Nanobody variants against a fibronectin type III domain-containing protein

The target is a fibronectin type III domain-containing protein from Bacillales, with the sequence: MTSLILGQKLPNAPANLTASNVTDTTADITWDAVDYEAGIEQYEIYRDGTMVDTRVGTSFADSGLTADTTYVYQVIAVGSNGLKSELSEELTVTTVPAV

The starting binder is a nanobody, numbered sequentially along the chain shown: EVQLVESGGGLVQPGRSLTLSCAASGFTFSTYAMGWYRQAPGKQRELVAAIAGSRGKYADSVKGRFTISRDNAKNSIYLQMNSLRPEDTALYYCAILSIIYRSRTGELLYPYWGQGTQVTVSS

Predicted structure:
Amino acid sequence: MTSLILGQKLPNAPANLTASNVTDTTADITWDAVDYEAGIEQYEIYRDGTMVDTRVGTSFADSGLTADTTYVYQVIAVGSNGLKSELSEELTVTTVPAV
Amino acid sequence: EVQLVESGGGLVQPGRSLTLSCAASGFTFSTYAMGWYRQAPGKQRELVAAIAGSRGKYADSVKGRFTISRDNAKNSIYLQMNSLRPEDTALYYCAILSIIYRSRTGELLYPYWGQGTQVTVSS
Repeated sequence: MTSLILGQKLPNAPANLTASNVTDTTADITWDAVDYEAGIEQYEIYRDGTMVDTRVGTSFADSGLTADTTYVYQVIAVGSNGLKSELSEELTVTTVPAV
Repeated sequence: EVQLVESGGGLVQPGRSLTLSCAASGFTFSTYAMGWYRQAPGKQRELVAAIAGSRGKYADSVKGRFTISRDNAKNSIYLQMNSLRPEDTALYYCAILSIIYRSRTGELLYPYWGQGTQVTVSS
């Protein structure tokens, strides 16, 4: 019996991060679902280098943000086999100034 | 390229109304919060109205008198200014209030204002 263990591929980093409904205290972040043969268990959401949530879907509704403040978001895809992607490209969001 | 073009300013008597318009181009208009700043001579620029999606927010000094709106089909925002007062005299700027970009080599940074339209309220 010959069994070849191929090097497992990591999930691709999530792509096309974008934001909508950006207010002085909120931002809705979305990204494209990652295709991965083993399946995706969840995504980890980072804000300014700190994990702030995990999501099964491809969206995150952030809140409690400070007005007129720049935040940097990145997302990691977590495969159902436990392998993680690289961090996504950075998404920079600046919240609306307080009125 | 991003462009914001304001229009509709003018000289009006106290108590009258004006509508300002801002035509936008060069970006995905519907995803950004937009607003109106004003700046009187010798004063700091102040944000008087903001709209994200369809919800407007207003500075206390204009609340109840000014209404911001947007028309995504026309890539435009408007400021309806009612019951104008001499203290509303200022240069009014259309602005992109939220900044959203993906960082990669050669990114583009936008806080962005138009050239402004003058509103003068005087007897």

All structures here are computed rather than measured, as is every judgment that a mutation strengthens, weakens or preserves binding.

The first variant mutates serine 98 to glycine in CDR3, the binder's third complementarity-determining region. The starting design, which serves as the parent sequence, cannot be placed on the target with confidence, so Ser98 has no assignable contacts. The binder with Gly98 is predicted to bind less avidly than the parent sequence. Its placement is also uncertain, and the mutation is dropped.

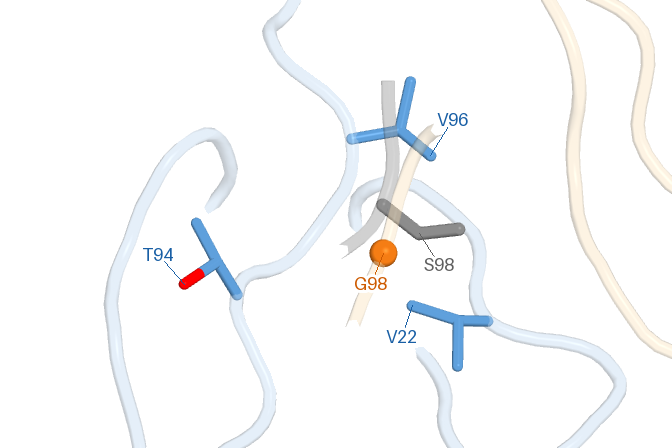
Serine 98 to glycine, with the old side chain in gray, the new residue in orange and target Val22, Thr94 and Val96 in blue. Each close-up shows one of several predicted models, with close polar atoms joined by dashes; only those that persist from model to model count as bonds in the text.

In the binder's CDR1, alanine 33, whose neighbors are likewise unknown, is mutated to glutamate. For binding to the target, this is predicted to be detrimental. No reliable pose emerges to show whether size or charge is responsible, and Ala33 stays.

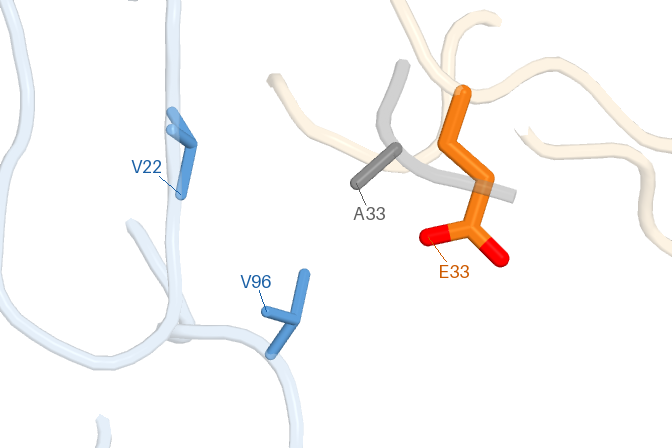
Alanine 33 to glutamate, with target Val22 and Val96.

The next variant changes the binder's serine 98 to lysine, again with no defined contacts to start from. With Lys98 in place, the binder is expected to underperform the parent sequence. The long, positive side chain cannot be located reliably against the target and is not kept.

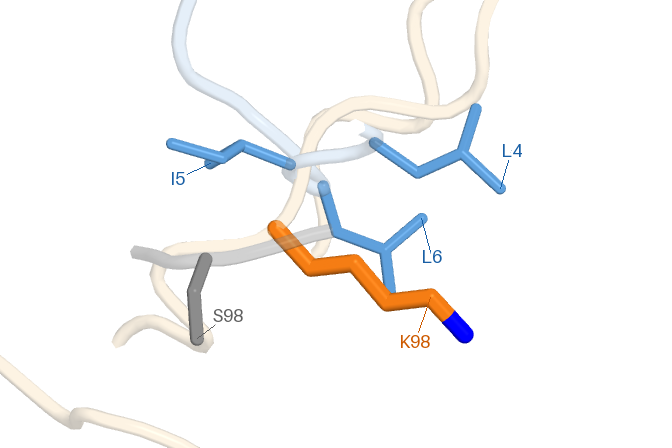
Serine 98 to lysine, with the old binder laid onto the new pose beside target Leu4, Ile5 and Leu6.

Mutating serine 98 to isoleucine puts a branched hydrocarbon at the same binder position. After this mutation, the binder is predicted to hold the target more loosely than the parent sequence does. The complex remains too uncertain to supply a reason.

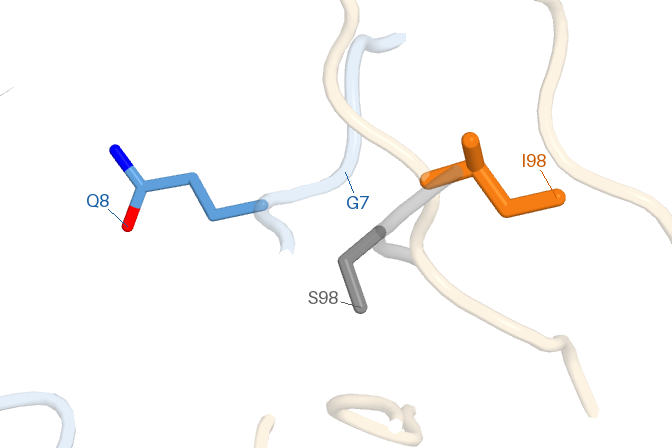
Serine 98 to isoleucine, with the old binder laid onto the new pose beside target Gly7 and Gln8.

In the binder's CDR2, alanine 50 to leucine enlarges a residue with no established partners. This variant is expected to bind less avidly than the parent sequence. Its orientation on the target is unresolved, and Ala50 is retained.

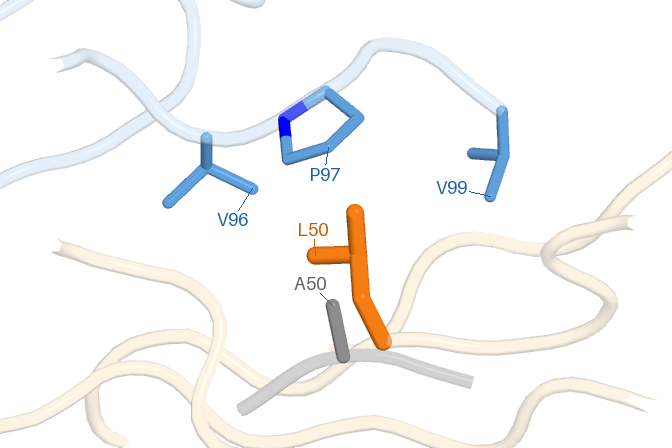
Alanine 50 to leucine, with target Val96, Pro97 and Val99.

Alanine 33 to leucine adds uncharged bulk to the binder's CDR1, whose surroundings are still undefined. The computed effect on binding is detrimental. Since glutamate and leucine both fare worse than alanine, the position may prefer a small residue, although no dependable structure supports that inference.

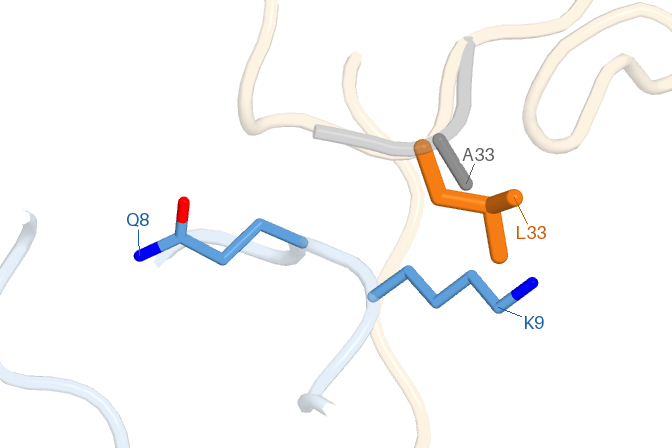
Alanine 33 to leucine, with the old binder laid onto the new pose beside target Gln8 and Lys9.

In the binder's CDR3, arginine 102 to phenylalanine replaces a flexible, charged side chain of unknown contacts with an aromatic ring. With Phe102, the binder is predicted to underperform the parent sequence. Where the ring would sit is unclear, and the mutation is set aside.

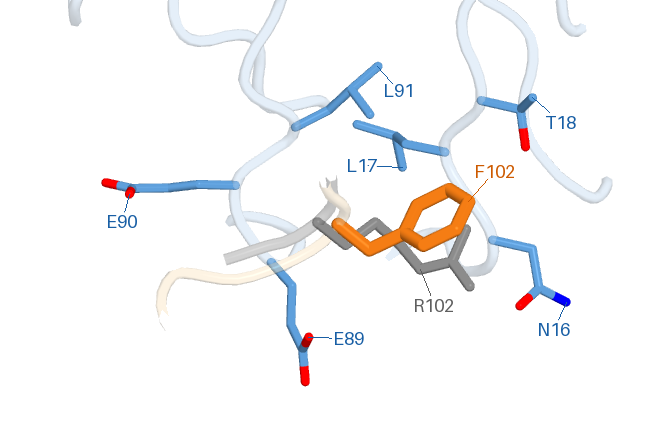
Arginine 102 to phenylalanine, with target Asn16, Leu17, Thr18, Glu89, Glu90 and Leu91.

Leucine 97 to phenylalanine alters another CDR3 residue that has no assigned partners. The binder's predicted hold on the target is looser than that of the parent sequence. Preserving hydrophobic character appears to be insufficient, but the pose is too doubtful to say more.

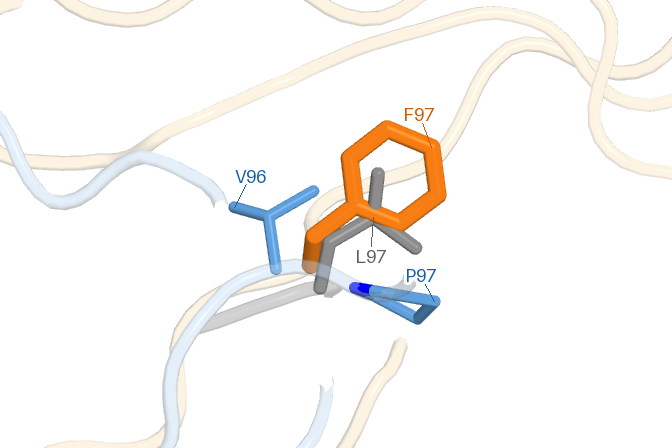
Leucine 97 to phenylalanine, with target Val96 and Pro97.

Serine 98 to valine exchanges a small polar binder residue, its contacts still unknown, for a compact nonpolar one. The variant is expected to bind less avidly than the parent sequence. It has no settled pose either, so the preference for serine over glycine, lysine, isoleucine and valine goes unexplained.

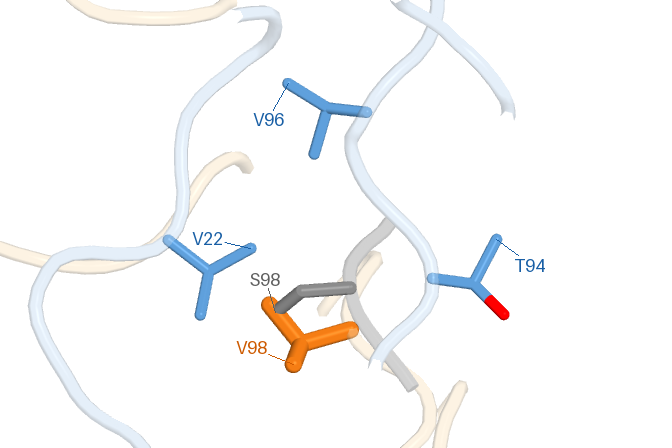
Serine 98 to valine, with target Val22, Thr94 and Val96.

Alanine 50 to glycine removes a methyl group of undetermined role from the binder's CDR2. This mutation is predicted to be detrimental to binding. There are no trustworthy contacts to interpret, and the starting design remains the parent sequence.

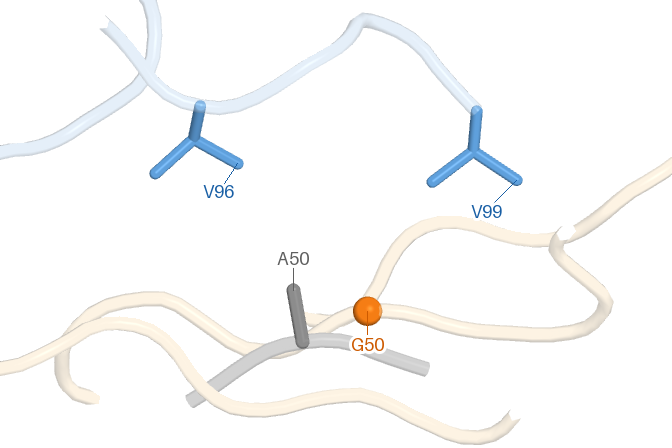
Alanine 50 to glycine, with target Val96 and Val99.

In the binder's CDR1, threonine 31 to leucine makes a residue with no known partners larger and more hydrophobic. With Leu31 in place, the binder is predicted to outperform the parent sequence. It now adopts a credible pose, in which Leu31 grazes target Thr18, Ala19 and Ser20. Leucine may help seat the loop, although such light contact hardly explains the gain. This variant becomes the parent sequence.

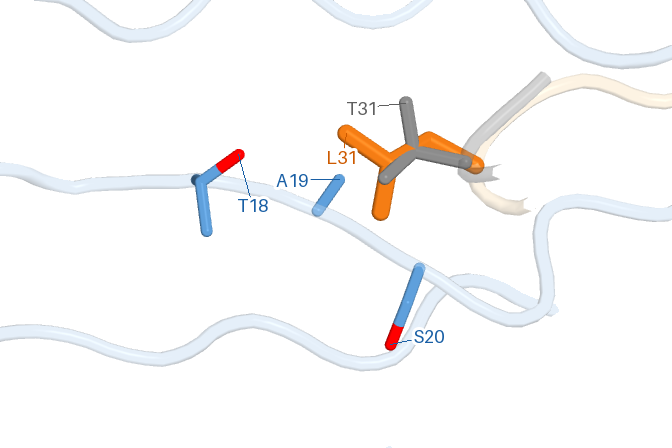
Threonine 31 to leucine, with target Thr18, Ala19 and Ser20.

The next mutation is arginine 102 to threonine, at a CDR3 residue that donates a hydrogen bond to the backbone of target Leu17. After this mutation, the binder is predicted to hold the target far more tightly than the parent sequence does. Thr102 gives up that hydrogen bond and rests against target Leu91. A short, branched side chain probably fits this nonpolar strand residue well, and it loses less freedom on binding than arginine does. Thr102 is carried forward with Leu31.

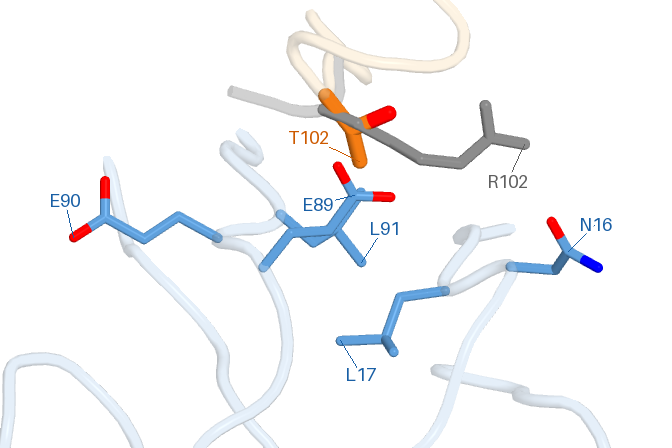
Arginine 102 to threonine, with target Asn16, Leu17, Glu89, Glu90 and Leu91.

Threonine 102 to lysine then replaces the binder residue lying against target Leu91. The binder with Lys102 is expected to bind far less avidly than the parent sequence. Lysine only brushes target Leu17, Thr18, Glu90 and Leu91, and forms no salt bridge despite the nearby glutamate. Together with the arginine and phenylalanine results, this suggests that a compact fit matters more here than reach or charge. Thr102 stays.

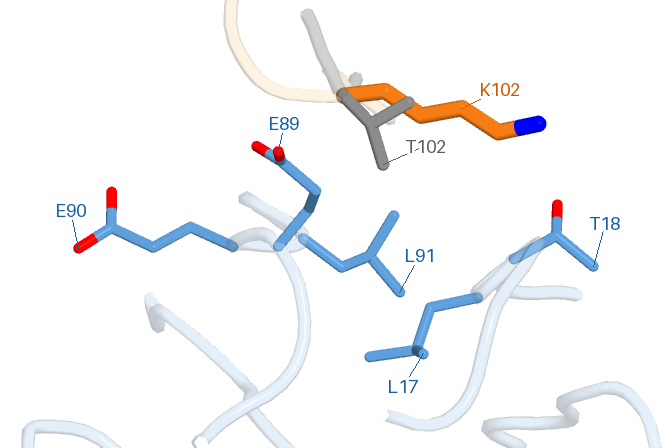
Threonine 102 to lysine, with target Leu17, Thr18, Glu89, Glu90 and Leu91.

In the binder's CDR2, lysine 57 to tryptophan changes a residue that forms a salt bridge with target Asp24 and leans on target Val99. For binding, the mutation is predicted to be strongly detrimental. The variant can no longer be positioned reliably on the target. A neutral indole cannot replace the charge pair, which may help fix the binder's orientation, and Lys57 is retained.

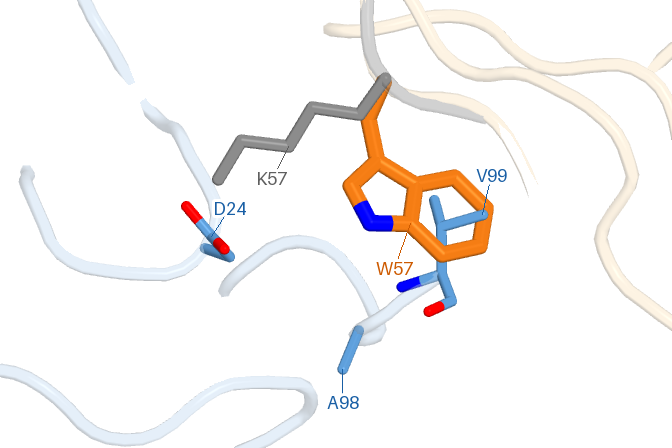
Lysine 57 to tryptophan, with the variant laid onto the earlier design's pose beside target Asp24, Ala98 and Val99.

Serine 103 to lysine changes a CDR3 residue that makes only glancing contact with target Glu89. With Lys103 in place, the binder is expected to outperform the parent sequence. The lysine has no persistent partner on the target, so direct contacts do not account for the gain. One possibility is longer-range attraction to the acidic target loop containing Glu89 and Glu90. Lys103 joins Leu31 and Thr102 in the parent sequence.

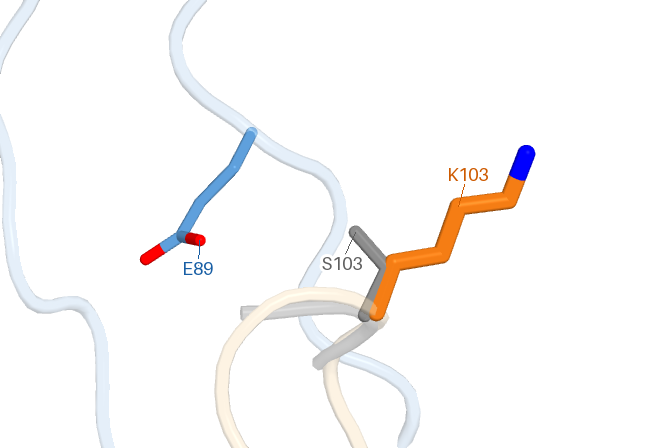
Serine 103 to lysine, with target Glu89.

Serine 98 to glycine is now tested in this background, where the binder's Ser98 sits against target Val22. After the mutation, the binder is predicted to hold on far more loosely than the parent sequence does. Gly98 loses that contact and merely skims target Thr94, Thr95 and Val96. Removing the side chain may leave a gap and loosen CDR3, while the earlier losses with larger residues hint that serine's size and polarity suit the site. Ser98 is kept.

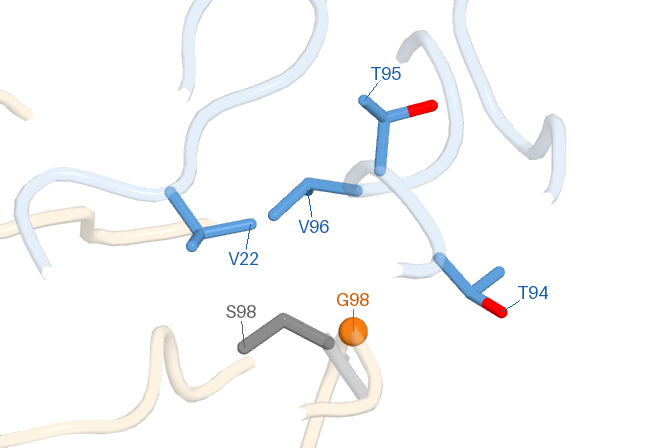
Serine 98 to glycine, with target Val22, Thr94, Thr95 and Val96.

Alanine 50 to glycine is also repeated, with the binder's Ala50 now lightly touching target Val96 and Val99. The variant is expected to bind about as avidly as the parent sequence. Gly50 keeps only a faint contact with target Val99. The methyl group seems to contribute little in this complex, although its removal is unfavorable in the starting design, so the effect of a mutation can depend on its background. The parent sequence keeps Ala50.

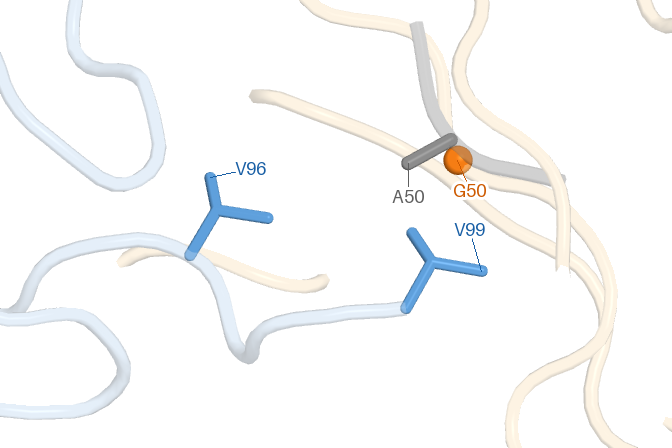
Alanine 50 to glycine, with target Val96 and Val99.

Lysine 57 to histidine alters the binder residue that pairs with target Asp24. The computed effect on binding is strongly detrimental. As with tryptophan, the binder loses its well-defined pose. Histidine is shorter than lysine and mostly uncharged at neutral pH, so both results point to a need for a positive charge that can reach the aspartate. Lys57 stays.

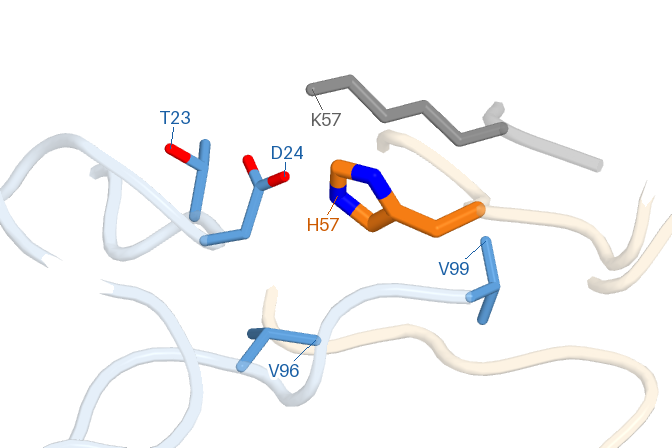
Lysine 57 to histidine, with target Thr23, Asp24, Val96 and Val99.

In the binder's CDR3, leucine 97 to isoleucine reshapes a side chain nestled against target Val96 and Pro97. With Ile97, the binder is predicted to underperform the parent sequence by a wide margin. Isoleucine still meets target Val96 but no longer packs against the proline. Because it branches closer to the backbone, and the larger phenylalanine is unfavorable in the starting design, the site probably selects for leucine's shape. Leu97 is retained.

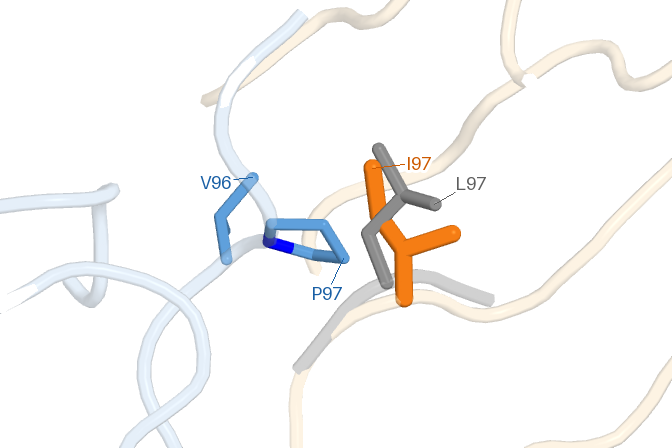
Leucine 97 to isoleucine, with target Val96 and Pro97.

The best design of the series combines threonine 31 to leucine, arginine 102 to threonine and serine 103 to lysine. It is predicted to bind far better than the starting design, and its interface is modelled with confidence.

Its sequence is: EVQLVESGGGLVQPGRSLTLSCAASGFTFSLYAMGWYRQAPGKQRELVAAIAGSRGKYADSVKGRFTISRDNAKNSIYLQMNSLRPEDTALYYCAILSIIYTKRTGELLYPYWGQGTQVTVSS

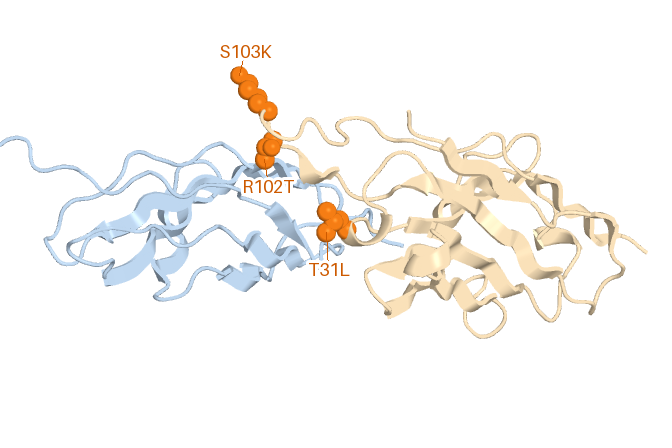
The whole final complex, with the target in pale blue, the binder in pale orange and the side chains that differ from the start as orange spheres.

Against this target, the predictions favor a binder whose CDR3 runs alongside the target strand from Leu91 to Thr94. Binder Ile99 and Tyr101 make backbone-to-backbone hydrogen bonds with target Thr94 and Thr92, respectively, and pack against the same residues. Binder Ile100 covers target Ala19 and Val22, binder Ala52 meets target Thr23, and the binder's framework Leu47 lies against target Pro97 and Val99. None of these binder positions is varied, so their roles rest on the modelled structure alone.

Around this core, the predictions favor closely fitted binder side chains: leucine at 97 against target Val96 and Pro97, serine at 98 against target Val22, and a compact threonine at 102 against target Glu89 and Leu91. They also favor positive charge near the target's acidic loops. Binder Lys57 pairs with target Asp24, and the unvaried binder Arg104 pairs with target Glu89. Lysine at binder position 103 and leucine at 31 improve predicted binding despite making little or no direct contact.

The binder changes that the predictions disfavor most are replacing Lys57 with an aromatic residue, placing a long positive side chain at 102, stripping the side chain from 98 and shifting the branch point at 97. Larger residues at 33, 50 and 98, and phenylalanine at 97 or 102, are also disfavored, though on the weaker evidence of variants whose poses are uncertain.